# Designing a minibinder against a RidA family protein

The target is a RidA family protein from Sphingomonadales.

Target sequence: MPPLSPFEEQAKFTRAIRVGDRIIVSGNVGAEADGSFSPDAGRQAERCFEQILDYIGQLGGHSGDVVRVRMFVTDIKDAEAVTAAFTKSVGHARPTGTLVAVAALAGPAFKVEIEAEAIVGSGQ

Starting binder sequence: SRRLRRLLRAAANYLRGRTDDPEIQERAAELLEEAVPEMVAALARGDDEEALRIAVRYIERWREQNGGDGFLEFLTVMAFLADAVRAAARR

Computed backbone of the complex, before any changes:
């Protein structure tokens, strides 16, 4: 498994890995480019998908290759907004999906965390 | 510089979203004010690998100064900055 950078090697922290054609993306949270977090869970979910697709692109895949998405929210009432972001970002690939509410995420501003898997060449 | 101000602001914003512990916020902000200028200077030289090694050095310094207290908080802020560094290094 090649590290993406010296940081990931040294910190034992990997954003995404590729093994053969399989890409696995770590759970990520929906920070804006300026580090802030939208109060809208749908917007946080859009940012999560933007980051996921950027990592997949860096590893030679694209949005059509996404085969599995797991979405974690702190408030189940946000499910519709998060699902809308899912559909917009990767719905065309018809991936499997899980959306569940959890007791907490690892920061007070975090309303959603998303992880994903892709298989290069699987989609369109 | 403009890049320096943007990265310091982004790190501060992310830190506030990651934790509401004021002591961790203050300690992390102090270390970030040292780390980010060094990382930006490395980026200005085109040495994005060095910028990322600087991030690791500051994670190690956090552990030396604070042990496990706030470690995951600081680590994840540094991971956010590492992503921003890599985005800046792409041509």
């Amino acid at each position: 498994m090649p590290p993406l950078s010296p940081f990931e090697e040294q910190a034992k922290f990997t954003r995404a890995i590729r093994v053969g054609d399989r890409i696995i993306v770590s759970g990520n949270v929906g920070a804006e480019a300026d580090g802030s977090f939208s109060p809208d869970a749908g917007r946080q979910a859009e940012r999560c998908f933007e980051q996921i697709l950027d990592y997949i692109g860096q590893l030679g895949g694209h949005s059509g290759d996404v085969v599995r998405v797991r979405m974690f929210v702190t408030d189940i009432k946000d499910a519709e907004a998060v699902t809308a972001a899912f559909t917009k970002s990767v719905g065309h690939a018809r991936p499997t999906g899980t959306l569940v509410a959890v007791a907490a995420l690892a920061g007070p501003a975090f309303k959603v965390e998303i992880e994903a898997e892709a298989i290069v060449g699987s989609g369109q | 510089s403009r890049r320096l101000r943007r990265l310091l602001r982004a790190a501060a914003n992310y830190l506030r979203g990651r934790t509401d512990d004021p002591e961790i916020q203050e300690r992390a902000a102090e270390l970030l004010e040292e780390a980010v200028p060094e990382m930006v200077a490395a980026l200005a030289r085109g040495d994005d690998e060095e910028a990322l090694r600087i991030a690791v050095r500051y994670i190690e310094r956090w552990r030396e100064q604070n042990g496990g207290d706030g470690f995951l908080e600081f680590l994840t802020v540094m991971a956010f900055l590492a992503d921003a560094v890599r985005a800046a290094a792409r041509r």

All structures and binding outcomes below were predicted by computation, and none was measured.

1. The first candidate, G17S+V56M, was predicted to bind the target far less avidly than the starting design. In the binder's first helix, S17 kept glycine's backbone hydrogen bond with target A109 and added a side chain against target F37. In the third helix, V56 had rested on target F7 and Q10, whereas the longer methionine met P6 and E9. Some packing appeared elsewhere, but binder D83 lost its hydrogen bond to target Y55. Either larger side chain may have shifted the fit. The starting design remained the current lead.

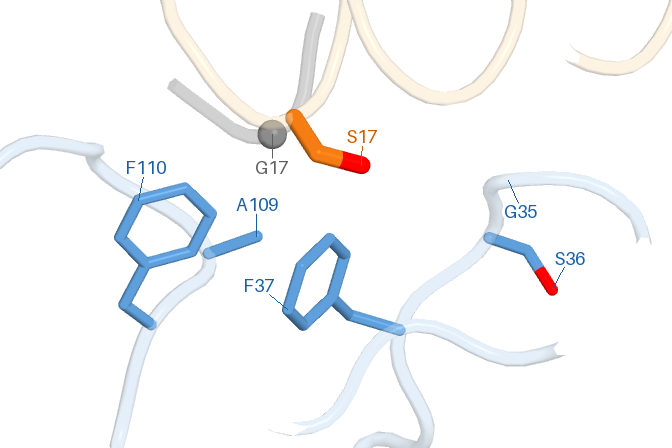
G17S near target F37 and A109, with the old side chain in gray, the new one in orange and target residues in blue. Dashes in these pictures mark polar contacts in a single prediction; the text follows the consensus of the predictions, so the two can differ.

2. After A10G+N13Y, the predicted affinity was much lower, and the binder could not be placed reliably. Both positions in its first helix had faced a target loop: A10 lay against D34, while N13 hydrogen-bonded to the D34 backbone and touched G35. Glycine offers no methyl group and destabilizes helices, and tyrosine is a bulky substitute for a short amide, so either could have been responsible.

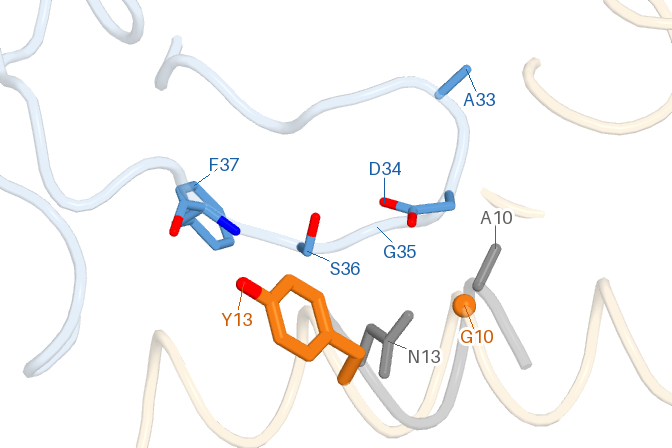
A10G+N13Y overlaid on the earlier pose, beside target D34, G35 and S36.

3. With R18E+V56L, the binder was expected to bind much more loosely. Binder R18 had hydrogen-bonded to the backbone of target A106 and lain against A106 and F110. Glutamate, which cannot donate that bond, retained only the F110 contact. Binder L56 kept target Q10 but traded F7 for P6. Both edits thus gave up a contact, and their costs could not be separated.

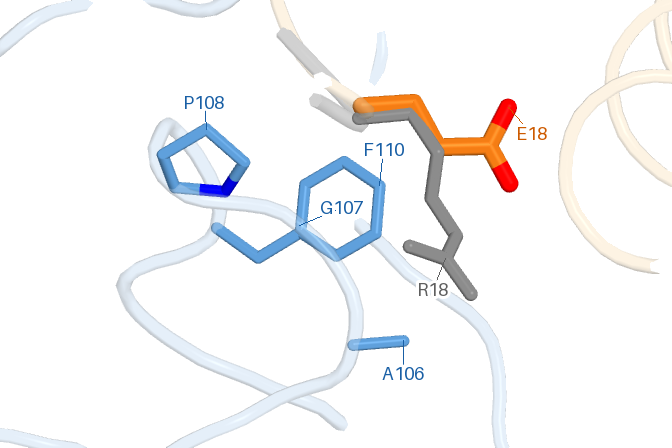
R18E beside target A106 and F110.

4. R18Y+V56L was predicted to be a severe impairment. Binder Y18 covered target A106 and F110 but made no hydrogen bond, and L56 again missed target F7, meeting P6, E9 and Q10. The binder also lost the links from its D20, D83 and R90 to target P108, Y55 and D54, respectively. Restoring packing at position 18 apparently did not suffice, although V56L, shared with the previous candidate, might explain both results.

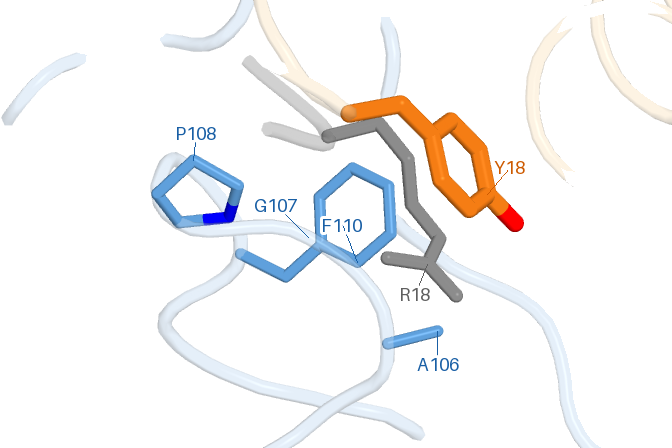
R18Y beside target A106 and F110.

5. The D20L+F80T variant was expected to bind far less avidly than the current lead, and its position on the target was uncertain. Binder D20, in the loop after the first helix, had touched target P108, and F80, in the fourth helix, had covered target G35. An aromatic ring can lie closely over the exposed backbone of a glycine. Threonine probably could not reach as far, though removing the loop's aspartate may also have mattered.

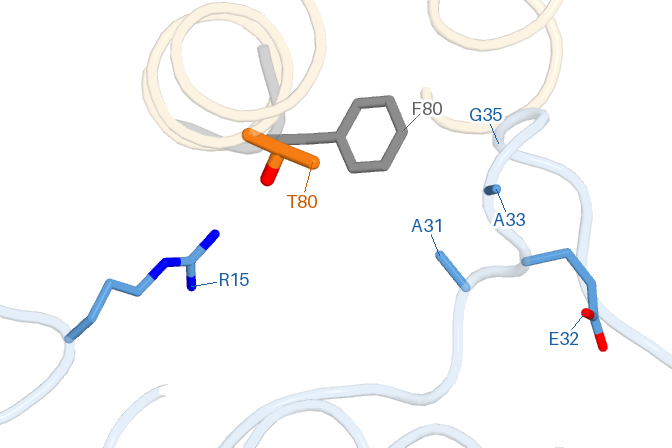
F80T overlaid on the earlier pose, near target R15, A31 and G35.

6. After T19L+E49D, the computed affinity fell sharply, and no dependable complex emerged. Binder T19, in the loop, had only grazed target P108, and E49, in the third helix, had no consistent partner. These contacts did not explain the loss. An effect on the binder's own shape was one possibility.

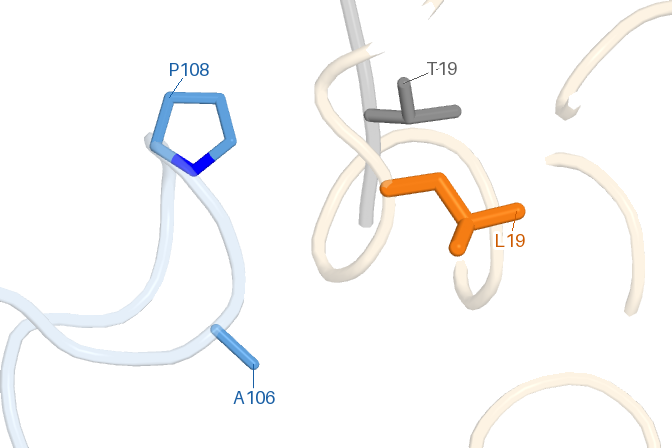
T19L near target A106 and P108.

7. With R16E+R86S, the binder was predicted to bind more tightly. Position 16, in its first helix, only brushed target P108 before and after. In the fourth helix, R86 had formed a salt bridge with target E8, while serine had no steady contact. That bridge was evidently dispensable here, perhaps because exposed ion pairs compete with water. The edits also made the binder more negative, but the contacts did not account for the gain. This candidate became the current lead, and both edits were carried forward.

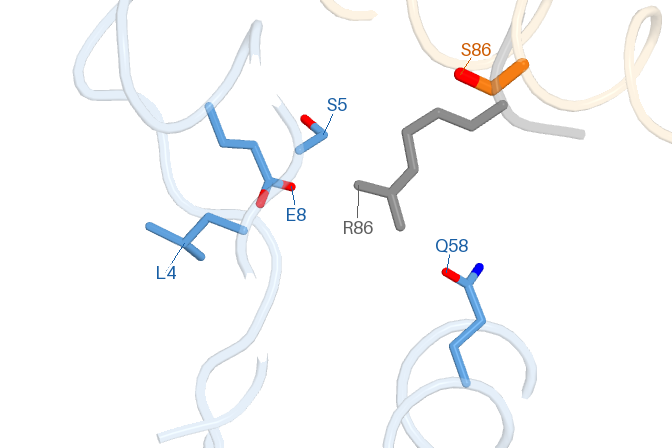
R86S near target S5, E8 and Q58.

8. G17L+V56M was a major setback in the predictions, with no trustworthy binding arrangement. Binder G17 had approached target A109 closely enough for their backbones to hydrogen-bond, which likely left little room for leucine. Methionine again replaced the valine that sat on target F7 and Q10. Since the first candidate shared V56M, its comparison with this one suggested that leucine disturbed the pose more than serine did.

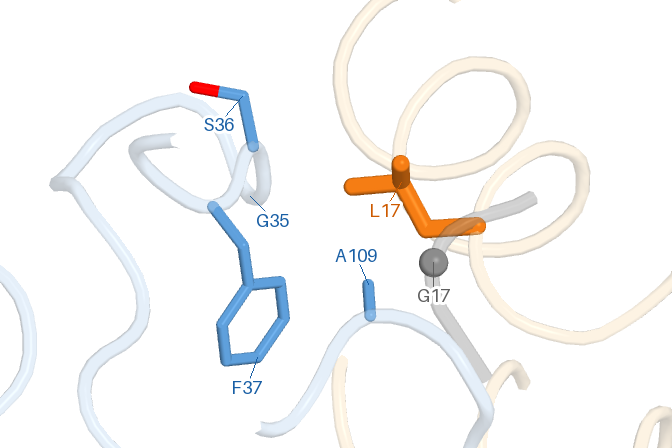
G17L near target G35, F37 and A109.

9. The L52W+L75I variant was expected to bind less avidly than the current lead. In the binder's third helix, tryptophan touched target P6 and F7 just as leucine had, so its bulk brought no new partner. In the fourth helix, L75 had lightly touched target F7, A11 and F13, while isoleucine grazed only F7. Crowding by the larger ring or poorer coverage by isoleucine could have caused the decline.

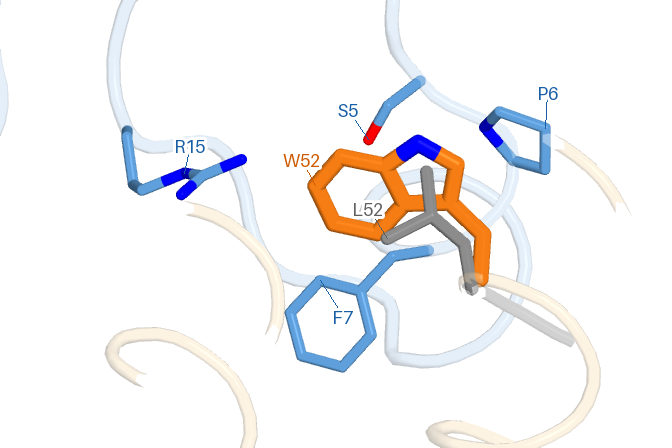
L52W beside target P6 and F7.

10. After R18Y+T19L, the modelled affinity was far lower, and the pose was unresolved. Tyrosine removed the arginine that had bonded to the backbone of target A106, while leucine replaced a small polar residue at the edge of target P108. Each edit had already appeared in a poor candidate, but neither was tested alone.

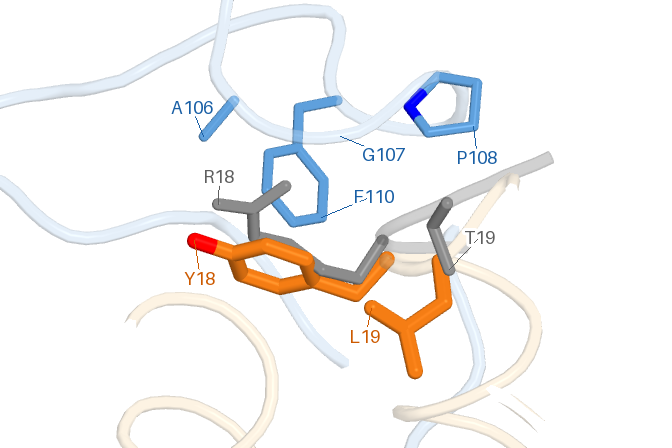
R18Y+T19L near target A106, P108 and F110.

11. With D20T+A82G, the binder was predicted to bind much more loosely. Binder T20 preserved the contact with target P108. In the fourth helix, A82 had pressed against target F7, which glycine hardly reached. Losing a methyl group beside that ring, together with some helix stability, was a plausible cause, although the loop edit could not be excluded.

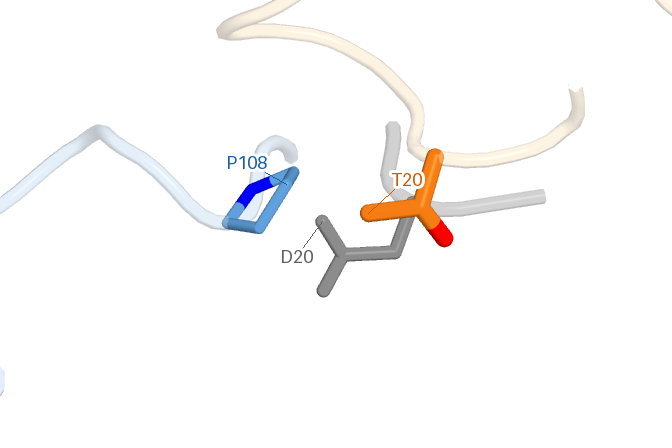
D20T beside target P108.

12. E49N+A79E was a predicted impairment. Binder position 49 lost a marginal contact with target P6. In the fourth helix, A79 had nestled against target F7 and F13. Glutamate kept F7 and gained a salt bridge with target R15, but left F13, while binder L52 and M78 lost contact with F7. The new ion pair seemingly could not repay the disturbed hydrophobic packing.

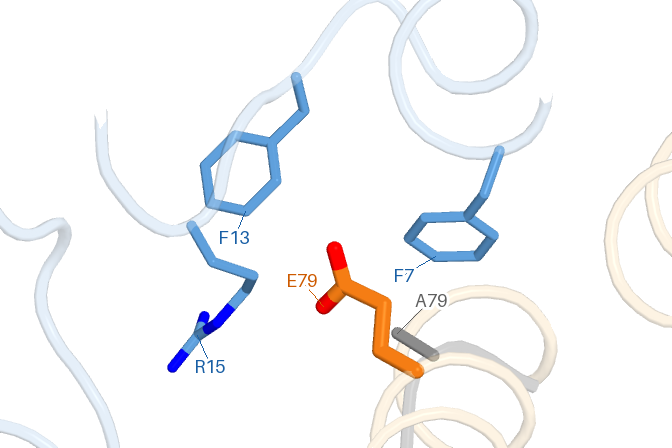
A79E among target F7, F13 and R15.

13. The I59V+W62Y variant was predicted to bind more avidly than the current lead. Both edits lay in the binder's third helix. Valine, one carbon smaller than isoleucine, still contacted target F7, and neither aromatic residue at position 62 steadily touched the target. Binder D83 now lay near target E8, a normally unfavorable pairing of like charges. The contacts did not explain the gain, though the smaller side chains may have let the helices settle better. Both edits were kept in the new current lead.

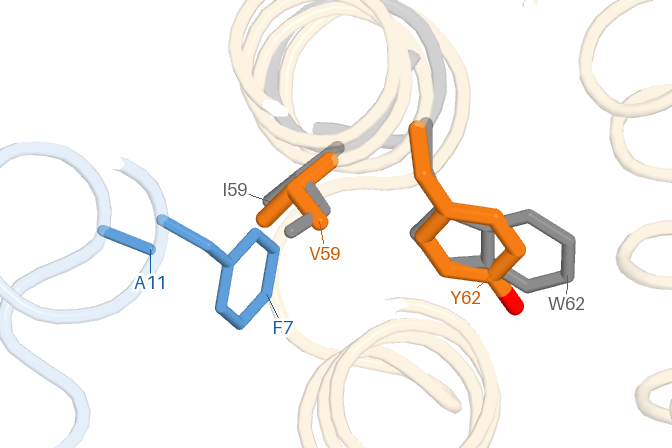
I59V+W62Y with target F7 and A11.

14. After E73P+S86R, the predicted affinity was much lower, and no reliable pose was found. Binder E73 had no steady target contact, and S86 only skimmed target S5. Proline lacks the backbone hydrogen that a helix uses for bonding, so it may have distorted the fourth helix. The return of arginine at position 86 could also have contributed.

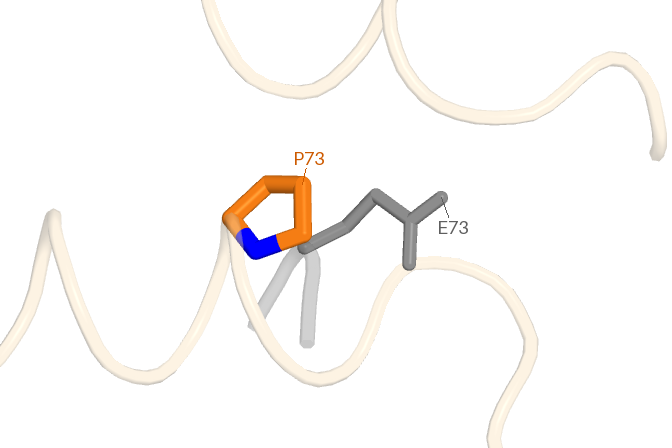
E73P overlaid on the earlier pose, with no target residue near enough to draw.

15. With G17A+T76P, the binder was expected to bind more loosely. Like serine before it, binder A17 kept the backbone bond with target A109 and reached F37. Binder T76 had rested on target F13, which proline scarcely touched. Crowding at position 17, weaker packing on F13 and strain in the fourth helix were all possible causes.

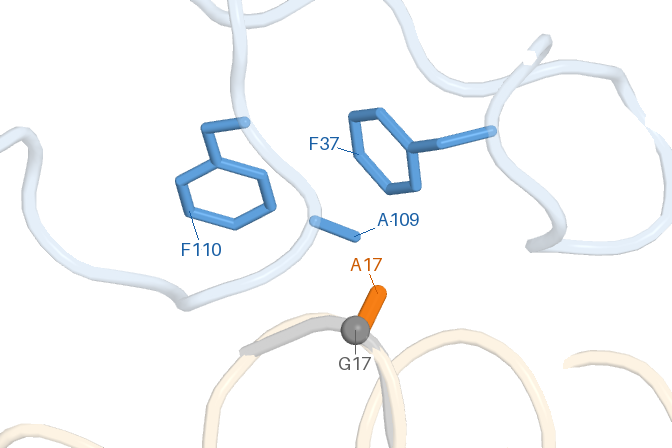
G17A beside target F37, A109 and F110.

16. T76P+S86R was predicted to be a step backward. Binder P76 lost target F13, and R86 found no steady partner, failing to recover its original salt bridge with target E8. Binder R18 and F80 also lost their packing on target A106 and A31, respectively. Because S86R appeared here with a smaller penalty, the deeper loss in candidate 14 probably owed much to E73P.

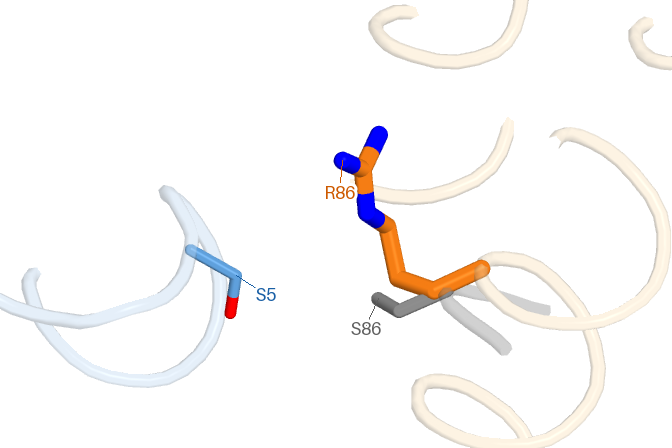
S86R near target S5.

17. The L75I+D83P variant was predicted to bind far less avidly than the current lead. Binder L75, by now seated on target F7 and F13, lost both as isoleucine. Binder D83 had formed a salt bridge with target R15 and a hydrogen bond with Y55, whereas proline merely lay against R15. Binder V56 and V59 also came away from F7. Any relief of repulsion with target E8 appeared outweighed by lost contacts and, possibly, a bent helix.

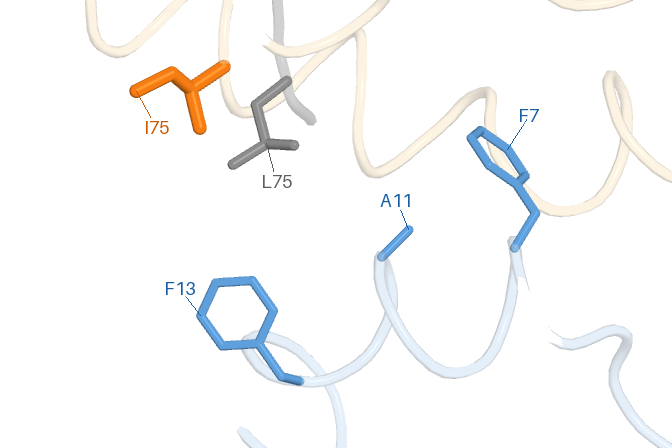
L75I near target F7, A11 and F13.

18. After A10P+N13Y, the computed affinity dropped steeply, and the binder's placement was uncertain. Proline, replacing the alanine against target D34, may have kinked the first helix. Tyrosine removed the amide that bonded to the D34 backbone and touched target G35 and S36. N13Y was also present in candidate 2, making it a suspect, but both times its companion edit was unfriendly to helices.

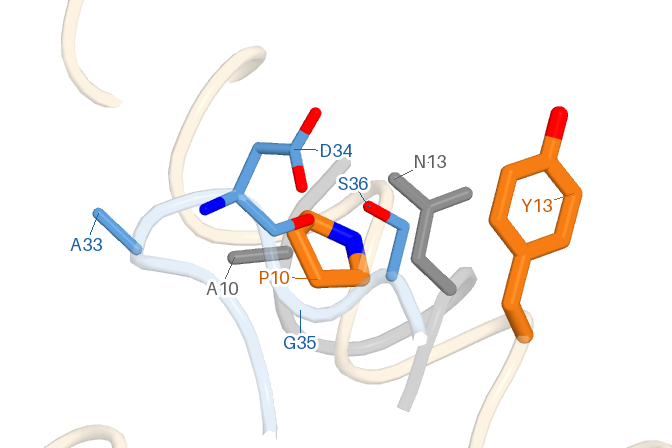
A10P+N13Y overlaid on the earlier pose, beside target D34, G35 and S36.

The best design overall was candidate 13, carrying R16E+I59V+W62Y+R86S. It had a confidently modelled interface and was predicted to bind better than the starting design.

Final binder sequence: SRRLRRLLRAAANYLEGRTDDPEIQERAAELLEEAVPEMVAALARGDDEEALRIAVRYVERYREQNGGDGFLEFLTVMAFLADAVSAAARR

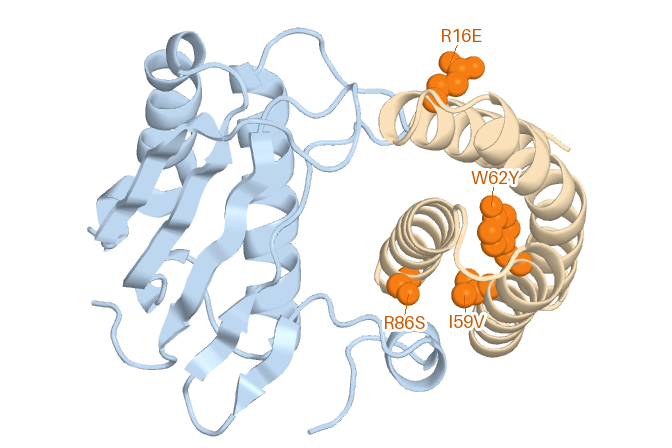
The final complex, with the target in pale blue, the binder in pale orange and the side chains changed from the start as orange spheres.

The predictions favored a close hydrophobic fit around target F7. Binder L52, V56, V59, L75 and M78 supplied the larger side chains, A55, A79 and A82 the small ones, and T76 helped cover target F13. Along the target's loops, they favored small residues at binder A10 and G17, hydrogen-bond donors at N13 and R18 for the backbones of target D34 and A106, and aromatic rings at Y14 and F80 near target A31 and G35. Binder D20 lay against target P108. The favored design also kept an acid at D83 for target R15 and Y55, and a base at R90 for target D54, but needed no salt bridge to target E8.

Since every candidate paired two edits, the preferences of single positions remain inferences. With that limit, the predictions argued against enlarging binder positions 17, 52 or 56, putting a charge at 79, replacing N13, R18, T19 or D20, and introducing proline or glycine into the helices.